# Designing a minibinder against a probable cobalt-precorrin-6B methyltransferase

The target is the probable cobalt-precorrin-6B C(15)-methyltransferase (decarboxylating) from Thermoplasma acidophilum.

Target sequence: MRMEGENWVYEVRGIPDEFFQRSEGIPMTKREIRIISLSDLRIRPGMRVMDIGCGSGSMTVEISNIIGENGSVTGLDVSGEAADLTMRNCRNLCRFSNYRIVISDVYKYDSDEEFDAVFVGGGTARIHDLFERIERMVHHASRVVVNAIQIHTAYLSLEEMNTRGYSGVNITQVMVSNGMRTSEGYAMIARNPVFIISGDAP

Starting binder: SEEQDAKNLAYLKKQMRKAAKKMDETKARIDAGEDPEALMVKFLKYGKIFNLIEDFIEFMELNGGKGKSQGYTLEELTEALFERLKELFAEADA

Predicted complex (target, then binder):
Amino acid sequence: MRMEGENWVYEVRGIPDEFFQRSEGIPMTKREIRIISLSDLRIRPGMRVMDIGCGSGSMTVEISNIIGENGSVTGLDVSGEAADLTMRNCRNLCRFSNYRIVISDVYKYDSDEEFDAVFVGGGTARIHDLFERIERMVHHASRVVVNAIQIHTAYLSLEEMNTRGYSGVNITQVMVSNGMRTSEGYAMIARNPVFIISGDAP
Amino acid sequence: SEEQDAKNLAYLKKQMRKAAKKMDETKARIDAGEDPEALMVKFLKYGKIFNLIEDFIEFMELNGGKGKSQGYTLEELTEALFERLKELFAEADA
């Protein structure tokens, strides 16, 4: 018996984080951030989508289930361990065989494939070079969404989009805290705030 | 202290790896056709443990200075987490 999206029977996006297998040291885009990022990606059935820095695969899984059998999602990560974990989570939670996981450095990724949407959850050390690669991945009106923890990464992403003539450029900062039971009640455990930068490629 | 913080971090990372291992083992049993409804509950409980620890480690980095947050010191929150983990593992292991 497989753990598939079948056990998450609701139409609402945002598979709870505990449904994904995990490995210490391999990051995952958490549910609240996933929901907002998926909304900003504006993905629809049939789309071709790139997931840069797929990590534990939570965005890859969510994208796979939205775009359906006639779409495709490519998950990219430099880490073989992350790619393996993403593959396992896709096998467990994807309803379609529409995903491909590639072990590659995004700065050296060589493909003439274009995508309707590009999500960036990692690989942001060299933002200018990243956007040069993204430029080869997109067509007119492709959606690009970047998640960043550091203000520097967020600022440079925003500047690259503006300089390259993206339209509808937006930035939102999301802060999430979850409660942990204490003897007196609950303490709120805050995660690092996340910047979500989005825009349409020219 | 820095020494105690390092020990707490090492302990938390060990518990995180334990939760992940338990998830993998439980998934393998589900895949083998063992009592999938009960084992799915266990799987999700271990997943919650992993994600709670991960969030707390991130919180420690965010609040690594001295003083209180919400009326608690980092030491008090760490102790509360340790007690909570005992409860959660006991529930998942049952």
């Amino acid at each position: 018996m497989r753990m598939e999206g079948e056990n998450w029977v609701y139409e609402v996006r945002g598979i709870p984080d505990e449904f994904f297998q995990r490995s210490e040291g391999i990051p995952m885009t958490k549910r609240e951030i996933r929901i907002i990022s998926l909304s900003d990606l504006r993905i629809r059935p049939g789309m071709r989508v790139m997931d840069i820095g797929c990590g534990s695969g939570s965005m890859t899984v969510e994208i796979s289930n939205i775009i359906g059998e006639n779409g495709s999602v490519t998950g990219l990560d430099v880490s073989g361990e992350a790619a393996d974990l993403t593959m396992r989570n896709c096998r467990n939670l994807c309803r379609f065989s529409n995903y491909r996981i590639v072990i590659s450095d995004v700065y050296k990724y060589d493909s003439d494939e274009e995508f309707d949407a590009v999500f960036v959850g990692g690989g942001t050390a060299r933002i200018h070079d990243l956007f040069e690669r993204i430029e080869r991945m997109v067509h007119h009106a492709s959606r690009v969404v970047v998640n960043a923890i550091q203000i520097h990464t967020a600022y440079l992403s925003l500047e690259e989009m503006n300089t390259r003539g993206y339209s509808g450029v937006n930035i939102t900062q999301v802060m999430v805290s979850n409660g942990m039971r204490t003897s007196e009640g609950y303490a709120m455990i805050a995660r690092n705030p996340v910047f979500i930068i989005s825009g349409d490629a020219p | 202290s820095e020494e105690q913080d390092a020990k707490n971090l090492a302990y938390l990372k060990k518990q995180m790896r334990k939760a992940a291992k338990k998830m993998d083992e439980t998934k393998a049993r589900i895949d083998a056709g063992e009592d999938p409804e009960a084992l799915m509950v266990k799987f999700l409980k271990y997943g919650k443990i992993f994600n709670l620890i991960e969030d707390f480690i991130e919180f420690m980095e965010l609040n690594g200075g001295k003083g209180k947050s919400q009326g608690y010191t980092l030491e008090e929150l760490t102790e509360a987490l340790f007690e909570r983990l005992k409860e959660l593992f006991a529930e998942a292991d049952a």

All structures and effects on binding described here are computed predictions, plausible but not measured.

## The central helix and its neighbors

Step 1, M40->P/L81->A, leaves predicted binding about the same, so the starting design remains the baseline, the best design so far. In binder helix 2, M40 rests against target F19, whereas the proline lies against target G5 and E6. In helix 3, alanine still reaches target M180 as leucine does, which suggests that position 81 does not need a large side chain.

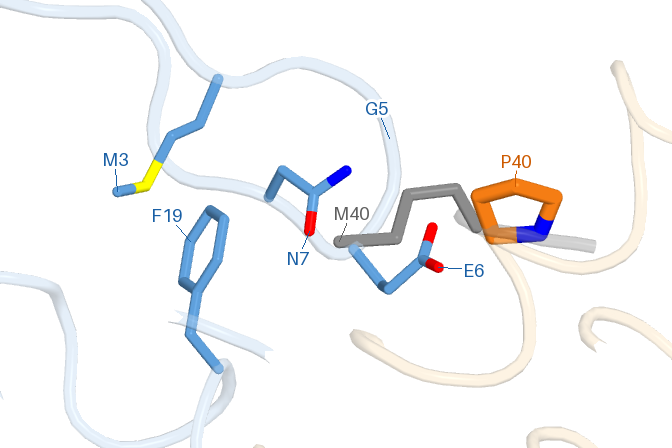
M40->P near target G5, E6 and F19, with the old side chain gray, the new one orange and target residues blue. Each close-up shows one of several predicted models, with close polar atoms joined by dashes; a bond that most other predictions lack is treated as absent in the text.

Step 2, E2->A/L62->Q/L81->A, is predicted to bind more tightly and becomes the baseline. L62 in helix 2 only grazes target A190, R191 and N192, while the glutamine amide hydrogen-bonds to N192 and the backbone of A190. Binder position 2 makes no lasting contact in either form, and A81 stays against target M180. The new hydrogen bonds may help, but no single swap can take the credit.

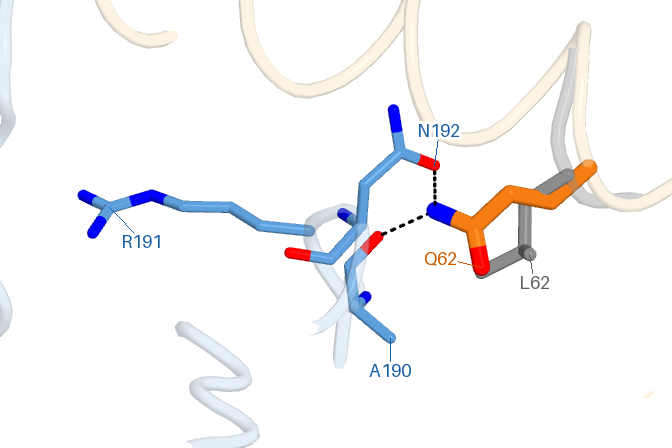
L62->Q beside target A190, R191 and N192.

With F43->I/A80->Y/R84->Y in step 3, the modelled interface deteriorates, and the swaps are dropped. The F43 ring in helix 2 lies against target F19 and Q21, but the smaller isoleucine only brushes E18. Binder D24 and K27 also lose their hold on target Q21. In helix 3, Y80 adds a hydrogen bond to target S183, and Y84 removes a positive charge near target R181. The losses around Q21 may outweigh these apparent gains.

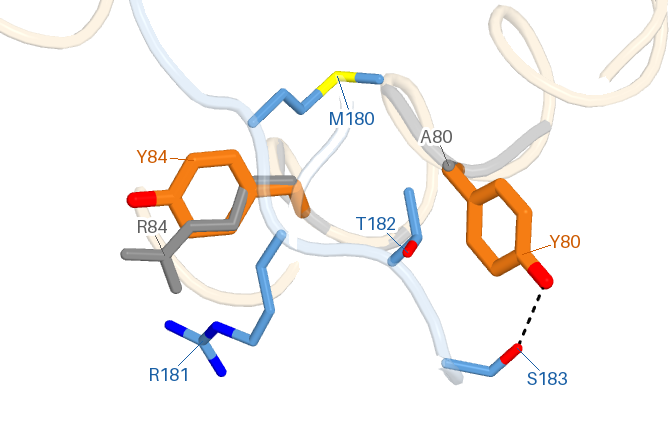
A80->Y and R84->Y along target M180 to S183.

## The periphery and the target's N-terminal residues

Step 4, E37->A/E79->K, has no clear predicted effect and is not kept. Neither glutamate engages the target consistently. Afterwards, A37 in helix 2 skims target E6 and K79 in helix 3 remains free, so the charges probably change too far out to matter.

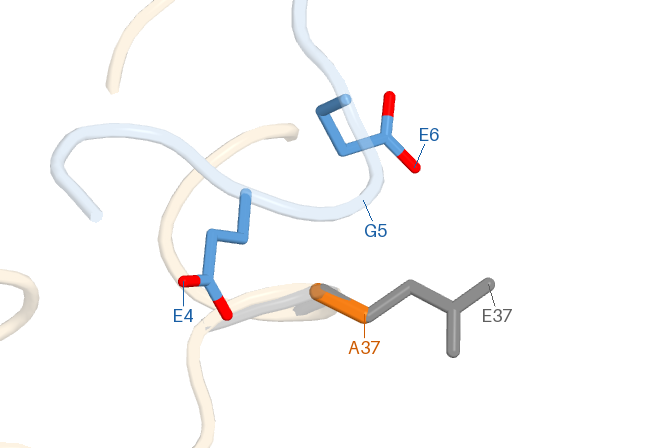
E37->A near target E4, G5 and E6.

The calculation is also indifferent to S1->G in step 5, and the baseline stands. The swap removes a small polar side chain from the binder's N terminus, where neither serine nor glycine holds on to the target.

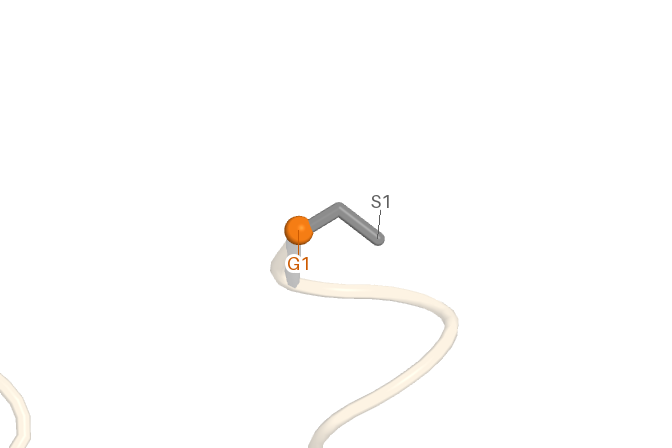
S1->G, with no target residue near enough to draw.

## Along target residues 180 to 192

Step 6, Q62->E, is favored by the calculation and carried forward. The glutamine's hydrogen bonds to target A190 and N192 disappear, and glutamate makes only glancing contact with N192. The contacts do not explain the gain. A negative charge might suit the neighborhood of target R191, but E62 forms no salt bridge.

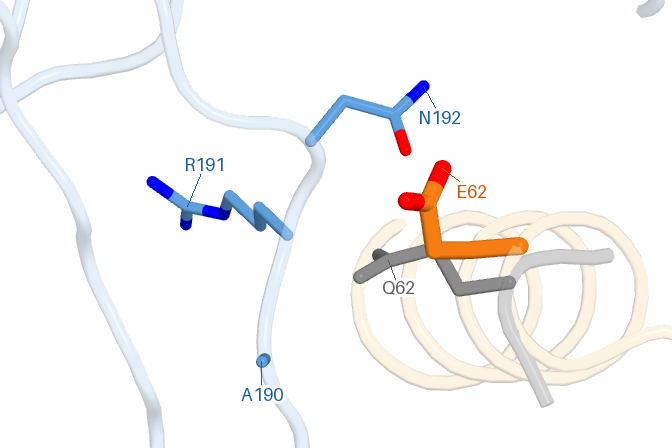
Q62->E beside target A190, R191 and N192.

In step 7, F56->K/Q70->V/A80->Q, predicted binding is far weaker, and the swaps are discarded. The binder can no longer be placed reliably, so only the old contacts are informative. F56 in helix 2 covers target I189, the loop residue Q70 hydrogen-bonds to the backbone of target M188, and A80 touches target T182. Putting a charge against a hydrophobic patch is a plausible cost, as is losing the backbone bond, which a valine side chain cannot make. Their shares cannot be separated.

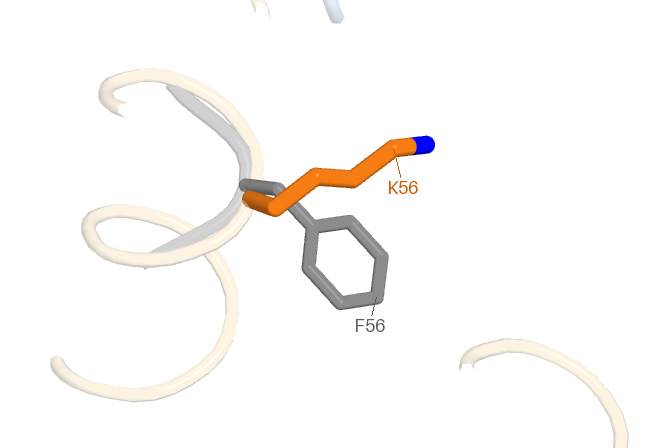
F56->K, with the old binder superimposed on the new pose.

## Around target E18, F19 and Q21

Step 8, G33->R/L44->V/A80->W, leaves the modelled interface about as good as before and is not adopted. R33, in a binder loop, forms a salt bridge with target E6 where glycine has no partner. V44 in helix 2 keeps leucine's contacts with target E18 and F19, and W80 extends from target T182 to S183. Meanwhile binder D55 loses its salt bridge to target R191, which may offset the additions.

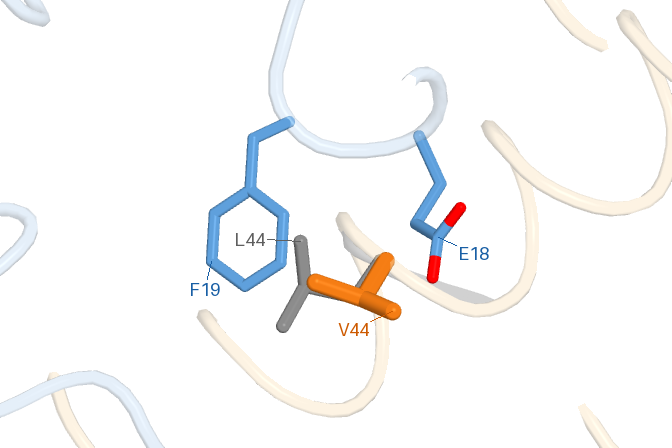
L44->V beside target E18 and F19.

Step 9, D24->K/N51->D/Q70->A, is predicted to bind more weakly, so the baseline holds. D24 in helix 1 hydrogen-bonds to target Q21 and pairs with target R88; lysine gives up both and faces R88 with a like charge. N51 in helix 2 hydrogen-bonds to target R22. Aspartate turns this into a salt bridge and bonds to the backbone of target E18, but it also sits close to the negative charges of D17 and E18. A70 loses the bond to target M188. Any of these swaps could contribute to the decline.

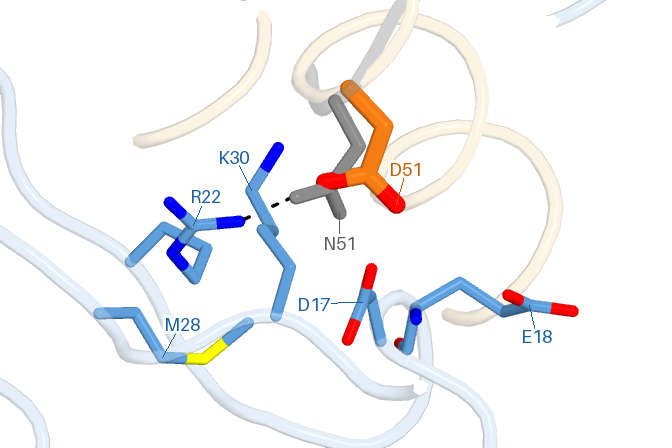
N51->D among target D17, E18, R22, M28 and K30.

For I30->M/L44->R/K48->R in step 10, the predicted effect is negative, and nothing is retained. Position 30 in helix 1 has no regular partner before or after. R44 stays against target E18 and F19 and adds a hydrogen bond to the backbone of G5, while R48 adds a salt bridge to the lysine's contact with target E18. These contacts look helpful and leave the result unexplained.

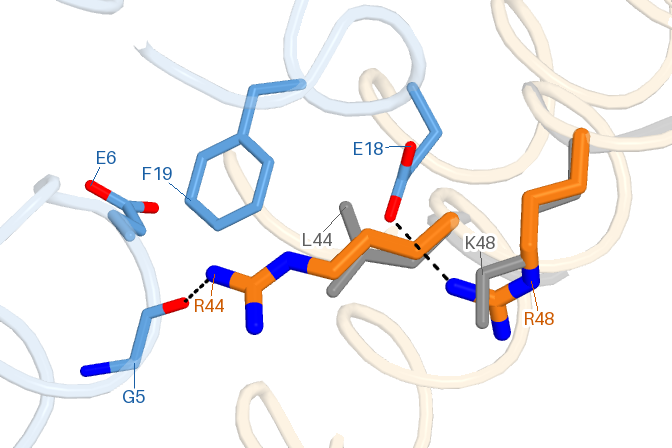
L44->R and K48->R near target G5, E6, E18 and F19.

Step 11, K27->R, makes little difference to predicted binding and is set aside. In helix 1, arginine preserves lysine's contacts with target Q21 and N92, including the hydrogen bond to N92, and gains a salt bridge to target E6. Binder D55 again loses its pairing with target R191. Either long, basic side chain seems to serve here.

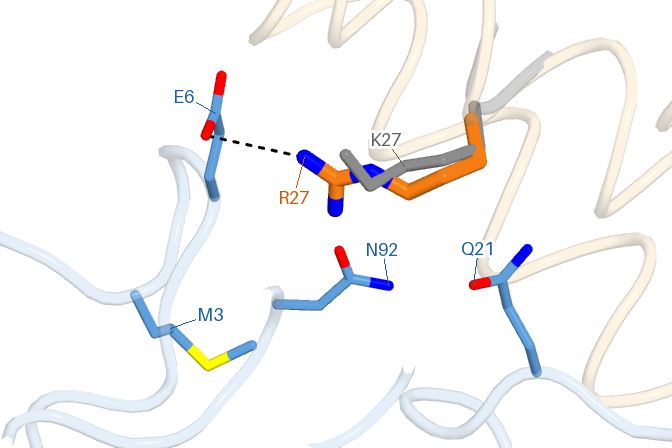
K27->R among target M3, E6, Q21 and N92.

## Helix 2 and the following loop

With E62->Q/S69->V in step 12, the modelled interface improves, giving a new baseline. Q62 restores a hydrogen bond to target N192, and binder E58 also gains one to that residue. Loop position 69 has no persistent target contact as serine or valine. Since step 6 favors glutamate over glutamine, the restored bond is a doubtful explanation. This design differs from that of step 2 only by V69, which points to an indirect benefit from valine, perhaps through the shape of the loop carrying Q70.

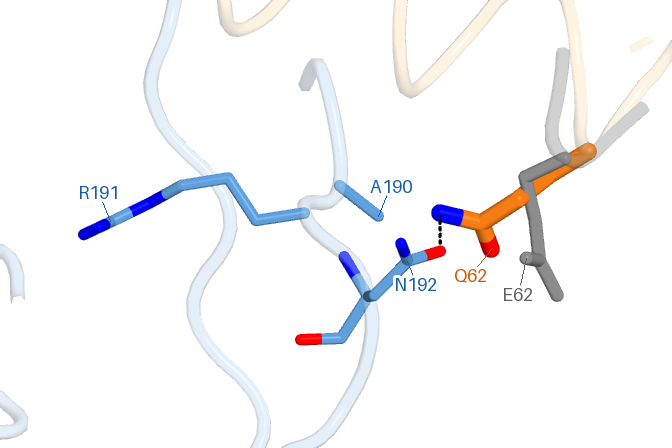
E62->Q beside target A190, R191 and N192.

Step 13, N51->R, is neutral in the calculation and is not carried forward. Arginine gives up the hydrogen bond to target R22, lies against target D17 and brings its charge near target R191. Binder E58 loses contacts with target R191 and N192, while M40 and L52 gain hydrophobic ones with target F19 and M180 respectively, possibly in compensation.

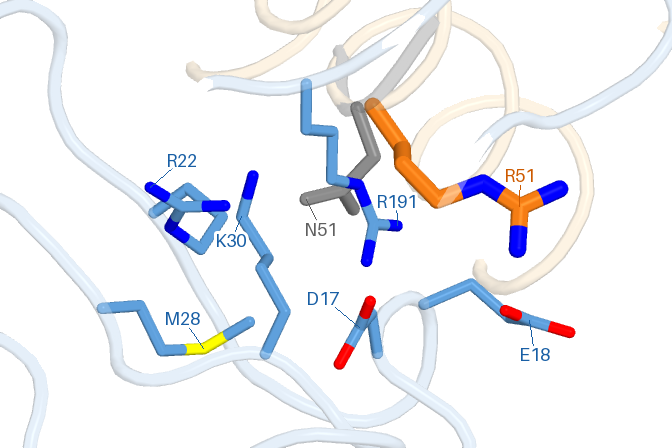
N51->R with target D17, R22 and R191 among its neighbors.

## Contacts near target T182, N192 and F19

Predicted binding is essentially unchanged by A80->T in step 14, so alanine stays. Threonine keeps the contact with target T182 and also reaches M180, but binder F56 loses touch with that methionine. One contact may simply replace another.

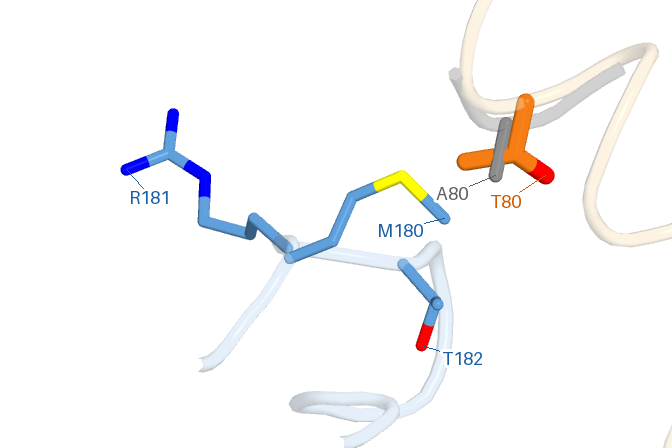
A80->T beside target M180, R181 and T182.

Step 15, Q62->H/A80->H, is neither favored nor disfavored by the calculation, and the baseline remains. H62 lies against target N192 and hydrogen-bonds to it as glutamine does, while H80 takes over alanine's contact with target T182. The rings appear to reproduce existing roles without adding much.

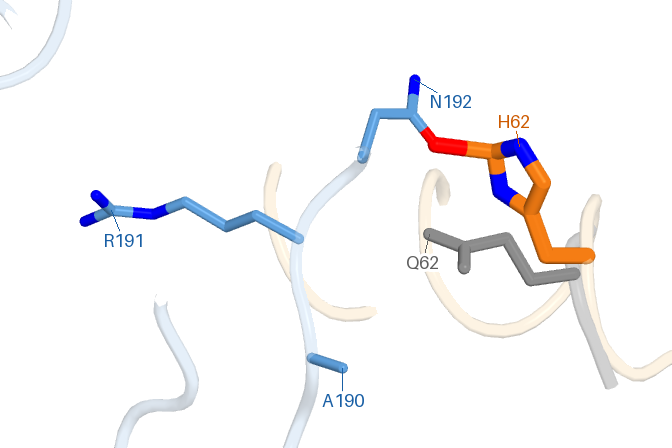
Q62->H beside target A190, R191 and N192.

In step 16, A80->Y alone is predicted to bind about as tightly as the baseline and is not kept. Where alanine meets only target T182, tyrosine spans M180, T182 and S183, with hydrogen bonding to S183 that includes its backbone. Binder F56 and E58 lose contacts at the same time. Although the baseline has changed since step 3, this suggests that the decline there comes from F43->I, R84->Y or the combination.

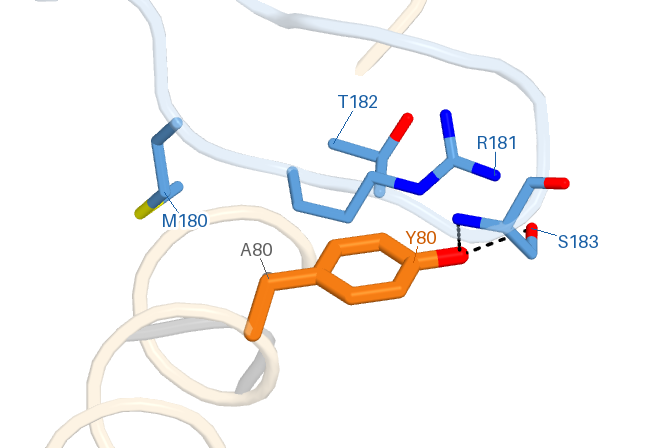
A80->Y along target M180 to S183.

Step 17, L44->R alone, has a negligible predicted effect, and leucine stays. The long arginine side chain keeps the contacts with target E18 and F19 and adds a salt bridge and a backbone hydrogen bond to target E6, while binder E58 loses contacts with target R191 and N192. Arginine thus seems tolerated here, and the decline in step 10 more likely involves I30->M, K48->R or the combination.

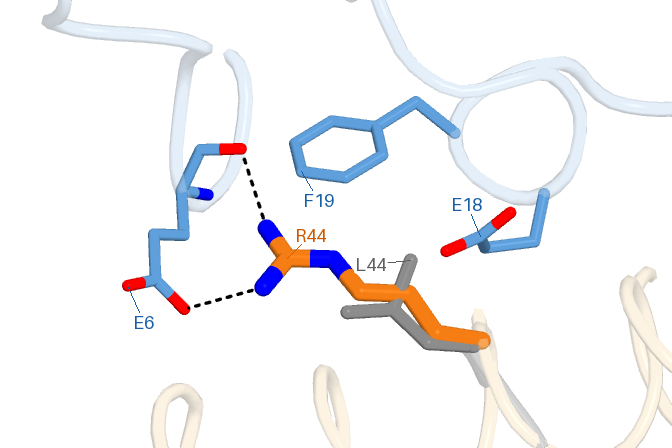
L44->R beside target E6, E18 and F19.

## The interface as a whole

The best design is that of step 12, which carries E2->A/L62->Q/S69->V/L81->A. Its predicted binding is much stronger than that of the starting binder, and its interface is modelled with confidence.

Final binder: SAEQDAKNLAYLKKQMRKAAKKMDETKARIDAGEDPEALMVKFLKYGKIFNLIEDFIEFMEQNGGKGKVQGYTLEELTEAAFERLKELFAEADA

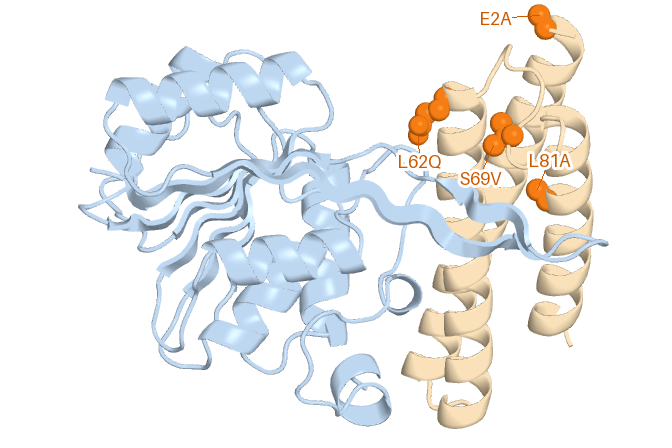
The final complex, with the target pale blue, the binder pale orange and side chains that differ from the start as orange spheres.

The predictions favor a binder whose helix 2 covers two hydrophobic patches. Binder F43 and L44 meet the area around target F19, while F56 and F59 cover target I189, with F56 and A81 also touching target M180. Polar groups surround these patches. The binder's acidic D24 pairs with target R88, E54 with target R22 and K30, and D55 with target K30 and R191. Its basic K27 hydrogen-bonds to target N92, and the amides of N51 and Q70 bond to target R22 and the M188 backbone respectively. Binder E54, D55 and F59 are never swapped, so their roles rest on modelled contacts alone.

At the edge, the calculation favors a polar residue at binder position 62 and, apparently, valine at 69. Positions 44 and 80 accept varied side chains, but extra contacts with target E6 or S183 bring no predicted gain. The disfavored designs include those that replace the aromatic rings at 43 or 56, reverse the charge at 24, remove the amide at 70, or put arginine at both 44 and 48. Each of these changes comes with other swaps, so they are risks to avoid rather than isolated causes.